The binder covers a mostly helical surface of a cyclic nucleotide-binding domain-containing protein from Thalassospira. Hydrophobic and acidic side chains lie together there, beside the start of the target's chain.

Target sequence: MLTLRDCIDFSDLSEEEILAIAECEHIPLLSALEEGESLVHTPRGRKQIAVMIDGQAEICERTGNTVHARHLRRVRDVFLNRFGKVVAGP

Starting binder, 73 residues: SLSKKEGEEVDRKIDEAAELIREAKEKGDEELVRLIGVLYFIAMGKVMSAASDEQALEILERFLRTIKEALSQ

A model of the two together, with the target as the first chain:
């Protein structure tokens, strides 16, 4: 029927991006989807998402989870590349 | 020129969405209502950020189709 996957697919975020926000904020996945979606539509909001993901990567690296830190930095980079210079358009 | 008519159609589709949400609540499926609520939140954020009424209408049509399909199950 209607699933969380359907909501993610309708959103402007990938599952990996939503998971990273949930991890950073210590909130449920659906709440992270709502927060991420409220931010993704502006350059400032997208920067805030990238800062959240990068901050979580820093914590993971500091606590020895370097594999996960590298993963989170890849997620951040993919996210920023998707919204790179498109935002400067109008 | 045509934007006033498109704005009225946007309003009608938003009204239709509210009716479908009420229908979902009457079914008593709490998880369905919760997911529809999240989907509605996403749709409205997209509509408020839309570059045109045409884009807003496309978003609303996609949202309504998704909800109608879920309710027909």

The starting minibinder meets this surface mainly through helix 2, with help from helix 3. All structures and outcomes here come from computation, and none from measurement. Every change is made in the binder, on the running best, and is carried forward only if its trial improves the prediction.

## Trial 1: G45I

Problem: What happens when G45I adds a branched side chain to helix 2?

Solution: The design is predicted to bind better and becomes the running best. Glycine only grazes the target's H41, whereas isoleucine rests against its E37 and S38, probably filling unused space.

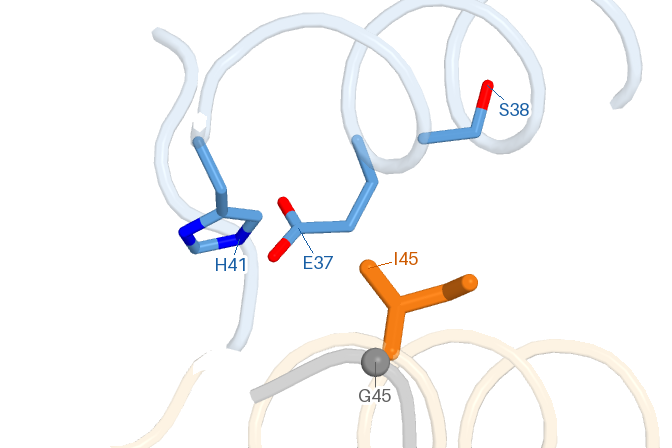
G45I, with the old residue in gray, the new one in orange and target E37, S38 and H41 in blue. Only one of the repeated predictions is pictured each time, with dashes for its possible hydrogen bonds; the text follows the consensus of the predictions, so the two can differ.

## Trial 2: V38L

Problem: Does V38L, a longer side chain in helix 2, make a difference?

Solution: The prediction hardly moves, so valine stays. Leucine keeps the contacts with target C7, L30 and E34 and adds L33, without evident benefit.

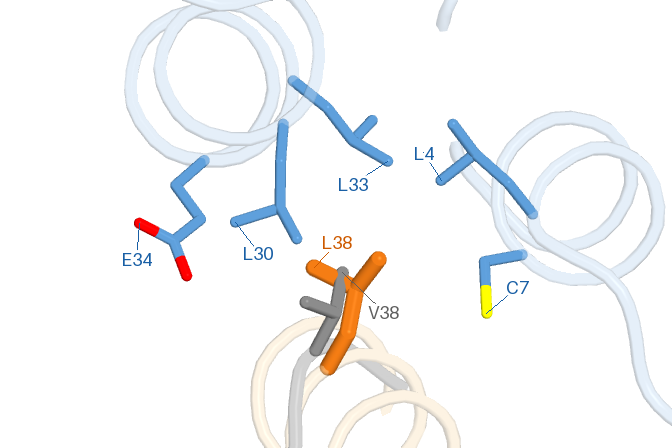
V38L among target L4, C7, L30, L33 and E34.

## Trial 3: K46A

Problem: How does the design fare with K46A in helix 2?

Solution: It comes out far behind in the prediction. Lysine forms a salt bridge with target D12, lies against F10 and hydrogen-bonds to that residue's backbone. Short, uncharged alanine loses all of this, which likely explains the drop.

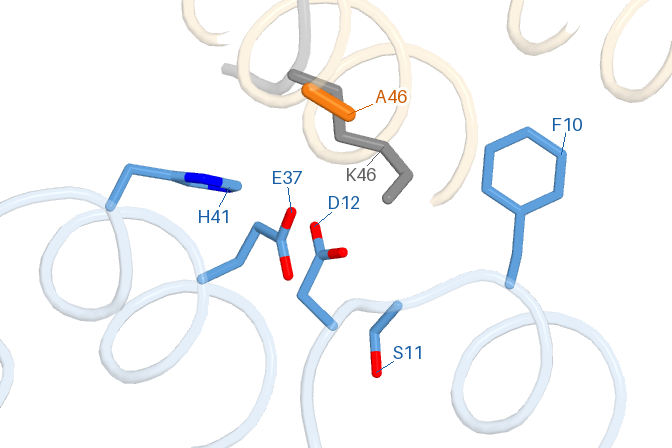
K46A near target F10, S11 and D12.

## Trial 4: L32Q and T66I

Problem: What follows from pairing L32Q in helix 2 with T66I in helix 3?

Solution: The pair comes out ahead in the prediction, and both changes are kept. Glutamine retains leucine's contact with target L2, adds a hydrogen bond to its backbone and reaches M1. Threonine only brushes target L2, while isoleucine meets the hydrophobic F10. Either change, or both, could be responsible.

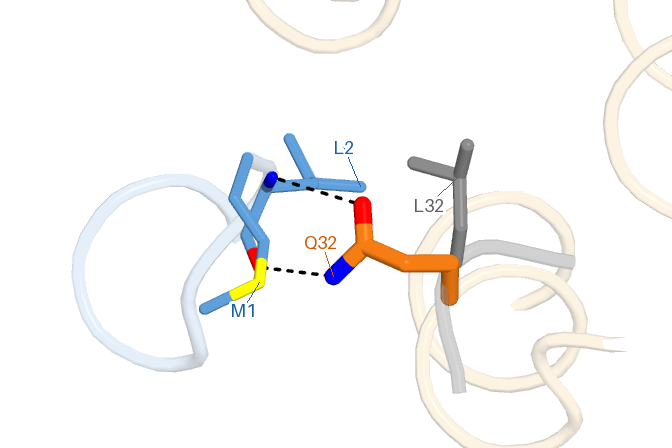
L32Q beside target M1 and L2.

## Trial 5: S49L and F63V

Problem: S49L enlarges a helix 2 residue and F63V shrinks one in helix 3. What is the net effect?

Solution: Predicted binding is about the same, and neither is kept. Position 49 still touches target H41, and position 63 still touches target F10, suggesting some freedom in size.

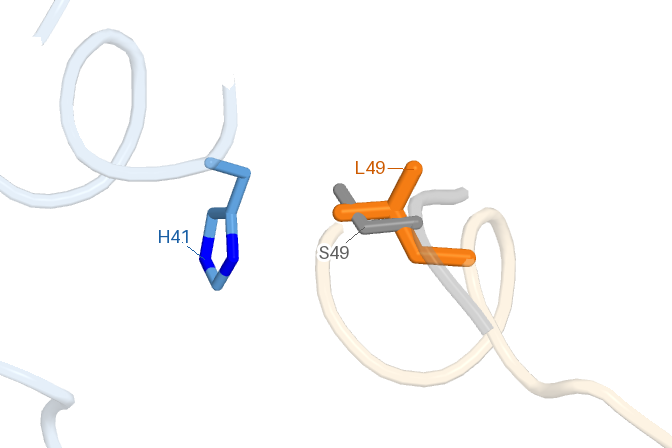
S49L next to target H41.

## Trial 6: L35H and F41K

Problem: How do L35H and F41K, both in helix 2, affect the design?

Solution: It is predicted to bind worse. Histidine gains a hydrogen bond to the backbone of target L2 but loses leucine's contact with C7. Lysine touches target E34, as phenylalanine does, and adds a salt bridge. Lost packing, including binder F63 against target F10, may outweigh the new polar bonds.

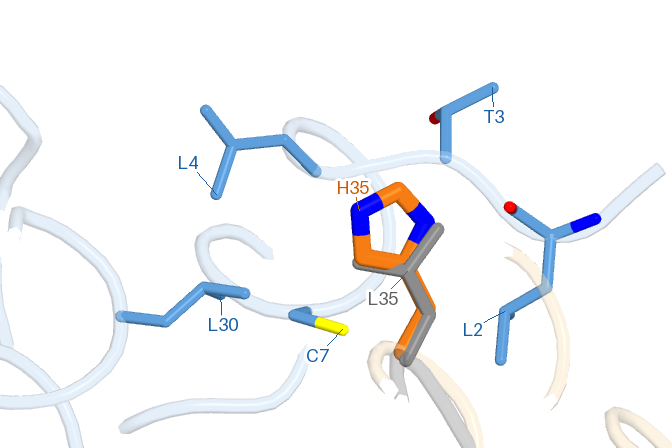
L35H with target L2, T3, C7 and L30.

## Trial 7: I14L

Problem: Does the change I14L in helix 1 matter?

Solution: The prediction is essentially level, and isoleucine stays. Neither side chain makes a lasting contact with the target.

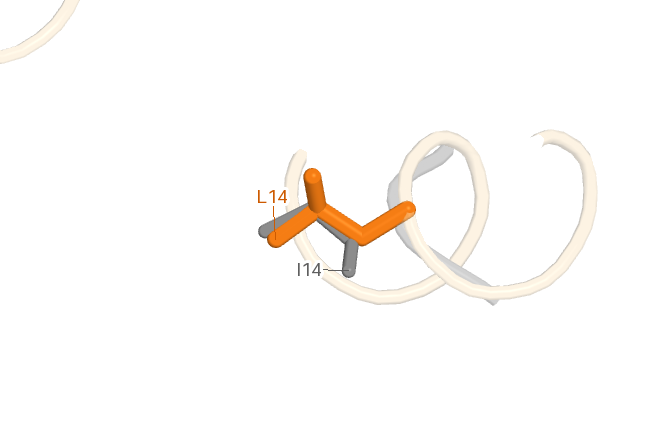
I14L, with no target residue near enough to draw.

## Trial 8: I42Y

Problem: What happens when I42Y places an aromatic ring in helix 2?

Solution: The design is predicted to bind far worse. Isoleucine nestles among target C7, F10, S11, L33 and E37. With tyrosine, the binder cannot be placed reliably, perhaps because the ring is too large for this site.

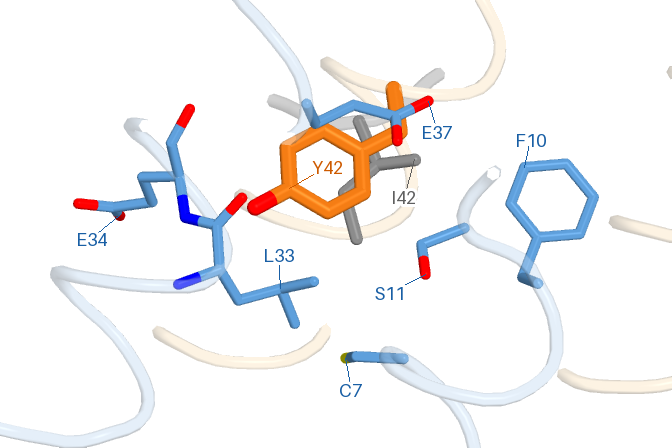
I42Y amid target C7, F10, S11, L33 and E37.

## Trial 9: L35N

Problem: How does L35N, a polar change in helix 2, fare alone?

Solution: It comes out behind in the prediction. Asparagine hydrogen-bonds to the backbone of target L2 but gives up leucine's contacts with T3, C7 and L30. As with histidine, the bond seems a poor trade for hydrophobic packing.

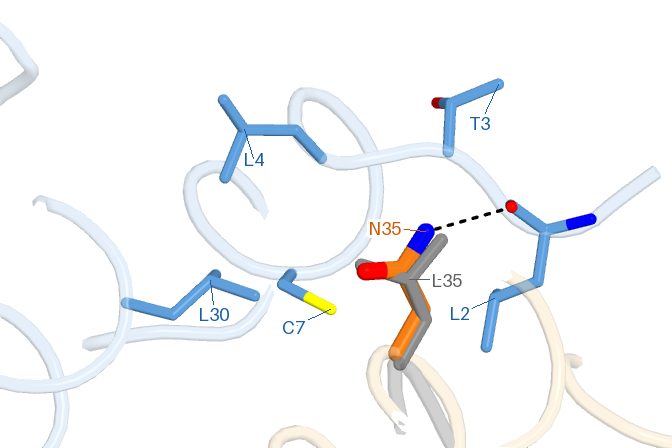
L35N near target L2, T3, C7 and L30.

## Trial 10: R34E and I42K

Problem: R34E and I42K alter the charges on helix 2. What results?

Solution: The design falls far behind in the prediction. Arginine normally leans on target L30 and isoleucine on the patch around C7 and F10, but the variant has no dependable bound arrangement. Burying lysine's charge is a plausible cause, though this trial does not isolate it.

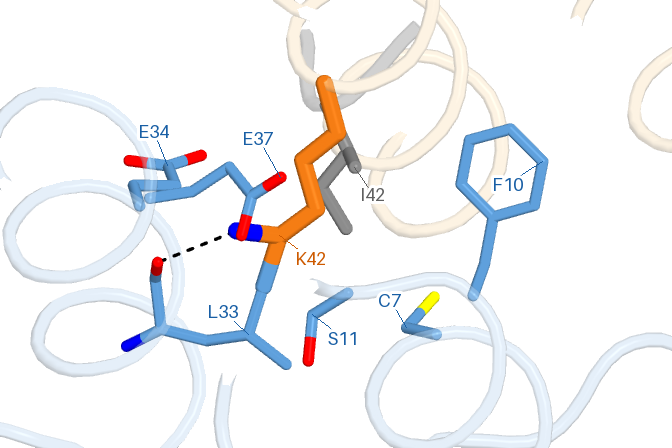
I42K among target C7, F10, S11, L33 and E37.

## Trial 11: L39N and I66K

Problem: What do L39N in helix 2 and I66K in helix 3 do together?

Solution: Predicted binding is worse. Both positions lose contact with target F10. Asparagine still touches target C7, while lysine meets L2 and forms a salt bridge with D6. That apparently cannot replace nonpolar cover for the aromatic ring.

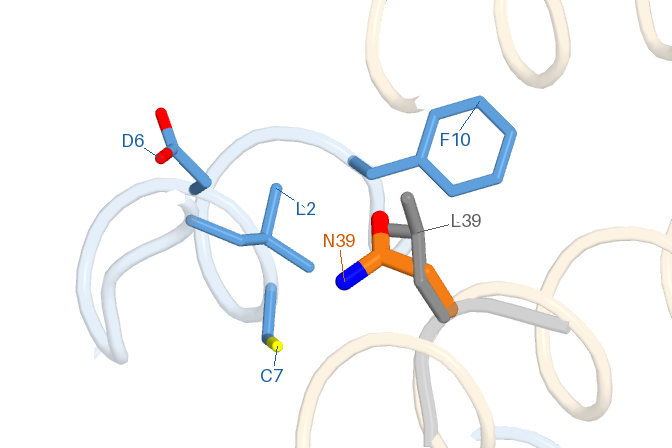
L39N with target L2, D6, C7 and F10.

## Trial 12: I45P

Problem: How does the design respond to I45P in helix 2?

Solution: It is predicted to bind far worse. Isoleucine's contacts with target E37 and S38 vanish, and binder K46 loses its hydrogen bond to target F10. Proline lacks the backbone hydrogen that helices use for bonding, so it may distort this stretch.

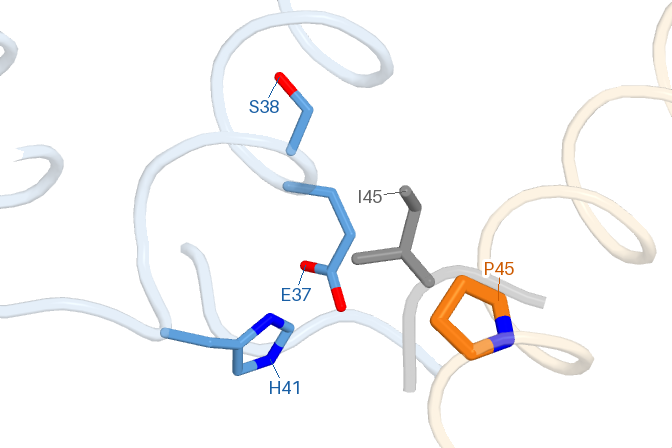
I45P beside target E37, S38 and H41.

## Trial 13: S49G and A70E

Problem: Where do S49G in helix 2 and A70E in helix 3 leave the design?

Solution: It roughly ties the running best in the prediction, so neither is kept. Glycine gives up serine's contact with target H41. Glutamate, like alanine, touches target M1 and L2 and hydrogen-bonds to M1, although it sits near the similarly charged D6.

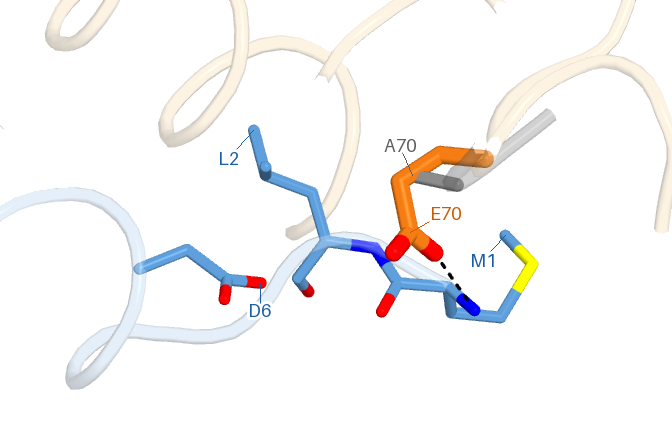
A70E near target M1, L2 and D6.

## Trial 14: R34E and A43V

Problem: What happens when R34E is paired with A43V in helix 2?

Solution: Predicted binding is little changed, and the running best stands. Position 34 keeps its contact with target L30, as position 43 does with target F10. Since R34E is tolerated here, I42K is the likelier culprit in trial 10.

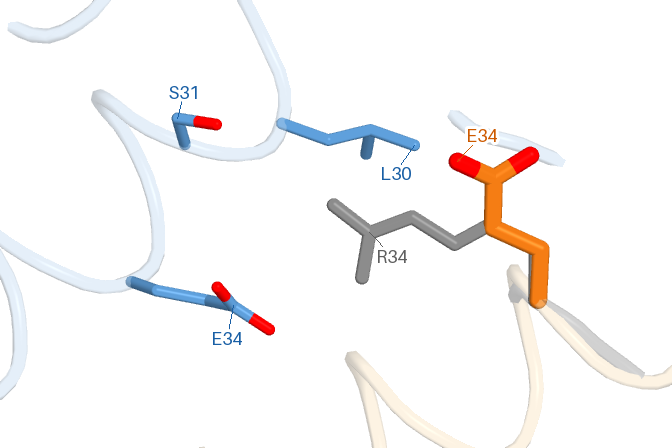
Binder change R34E with the target's L30, S31 and E34.

## Trial 15: F41H

Problem: What is the effect of F41H, which puts a polar ring in helix 2?

Solution: The prediction stays about even, and phenylalanine remains. Both rings lie against target E34, and histidine adds a hydrogen bond to it. Binder V38 and I42 lose contact with target C7, possibly offsetting that bond.

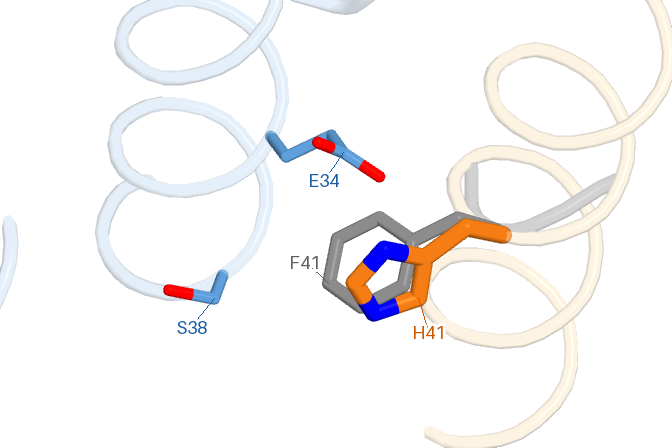
F41H beside target E34 and S38.

## Trial 16: K46F

Problem: How does K46F, a bulky nonpolar change in helix 2, compare?

Solution: It comes out far behind in the prediction. Phenylalanine touches target F10, S11, D12 and H41 but makes neither lysine's salt bridge nor its hydrogen bond. Taken with K46A, this suggests that bulk cannot stand in for the charged tip.

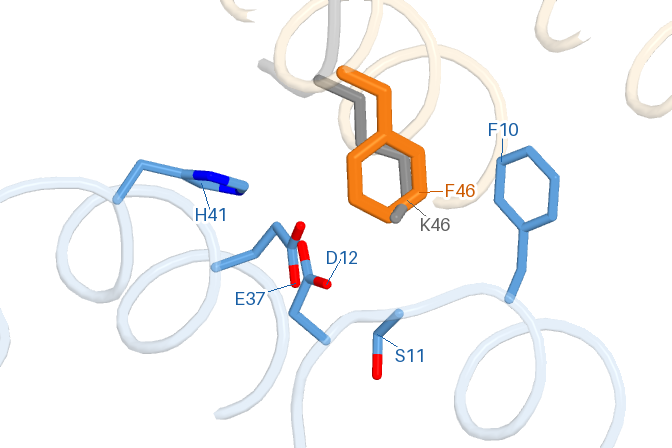
K46F among target F10, S11, D12 and H41.

## Trial 17: A24I and I67V

Problem: What comes of combining A24I in helix 1 with I67V in helix 3?

Solution: The pair is predicted to bind better and joins the running best. Isoleucine at 24 reaches target L2, where alanine has no stable contact, while shortening residue 67 withdraws it from L2. Binder I66 also gains contact with target D6. The new hydrophobic arrangement may fit more snugly, but neither change is tested alone.

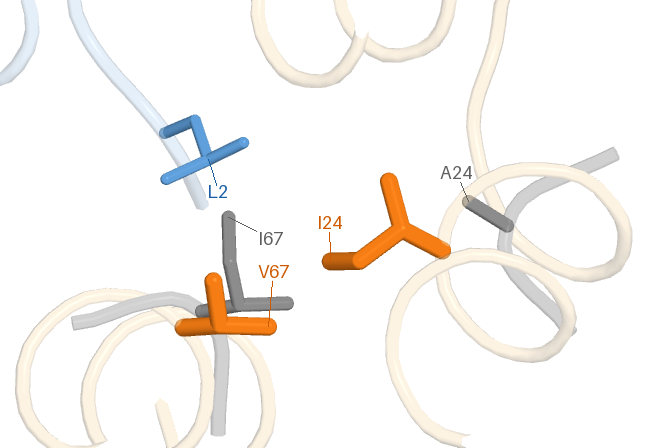
A24I and I67V around target L2.

## Trial 18: F41L and I66D

Problem: How do F41L in helix 2 and I66D in helix 3 fare?

Solution: They come out behind in the prediction. Leucine preserves the contact with target E34. Aspartate, however, only skims target F10, where isoleucine presses against both F10 and D6. Lost packing and a negative charge near target D6 are plausible causes, though F41L may contribute.

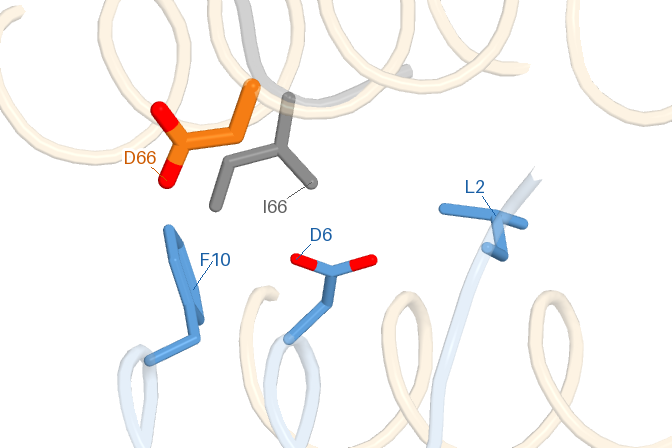
I66D near target L2, D6 and F10.

## Trial 19: I36V and I59A

Problem: I36V in helix 2 and I59A in helix 3 both trim side chains. What follows?

Solution: Predicted binding is much the same, and neither is adopted. Valine still reaches target L2, and position 59 is only marginally in contact with target F10 either way.

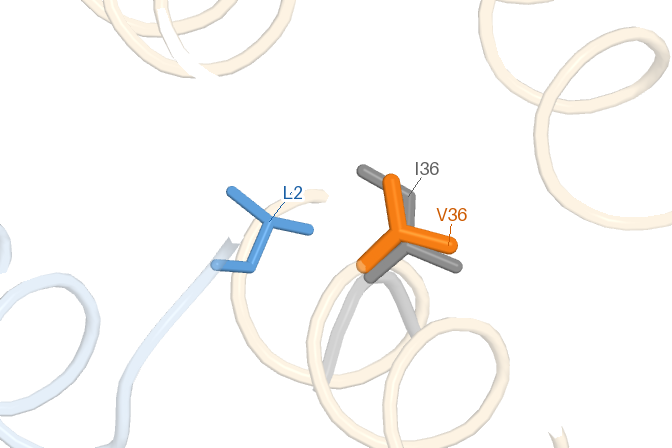
I36V next to target L2.

## What the target wants

The overall best is the design from trial 17, carrying A24I, L32Q, G45I, T66I and I67V. It is predicted to bind far better than the start, with a confidently modelled interface.

Final sequence: SLSKKEGEEVDRKIDEAAELIREIKEKGDEEQVRLIGVLYFIAMIKVMSAASDEQALEILERFLRIVKEALSQ

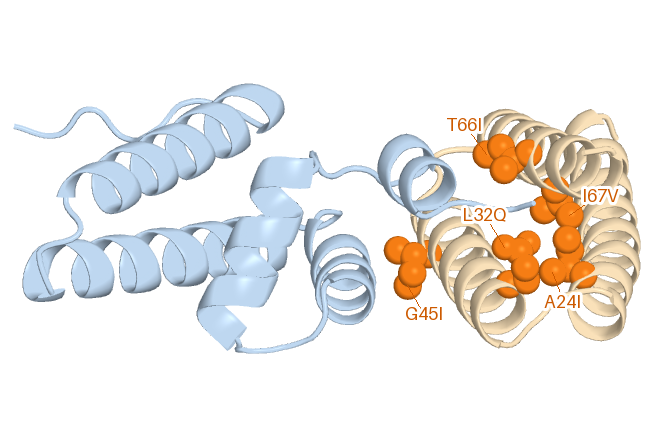
The final complex, with the target pale blue, the binder pale orange and the changed side chains as orange spheres.

The predictions favor an interface carried by the binder's helix 2. They prefer isoleucine at 42 among target C7, F10 and L33, lysine at 46 for target D12 and the F10 backbone, leucine at 35, and isoleucine at 45 against target E37 and S38. Paired changes also support nonpolar side chains at binder positions 39 and 66 around target F10, and binder I24 and Q32 beside target L2.

Binder positions 34, 38, 41 and 49 appear more tolerant. The predictions disfavor tyrosine and probably lysine at 42, proline at 45, and loss of the lysine at 46. They also weigh against polar replacements at 35 and, less certainly, at 39 and 66, even when a new hydrogen bond or salt bridge forms.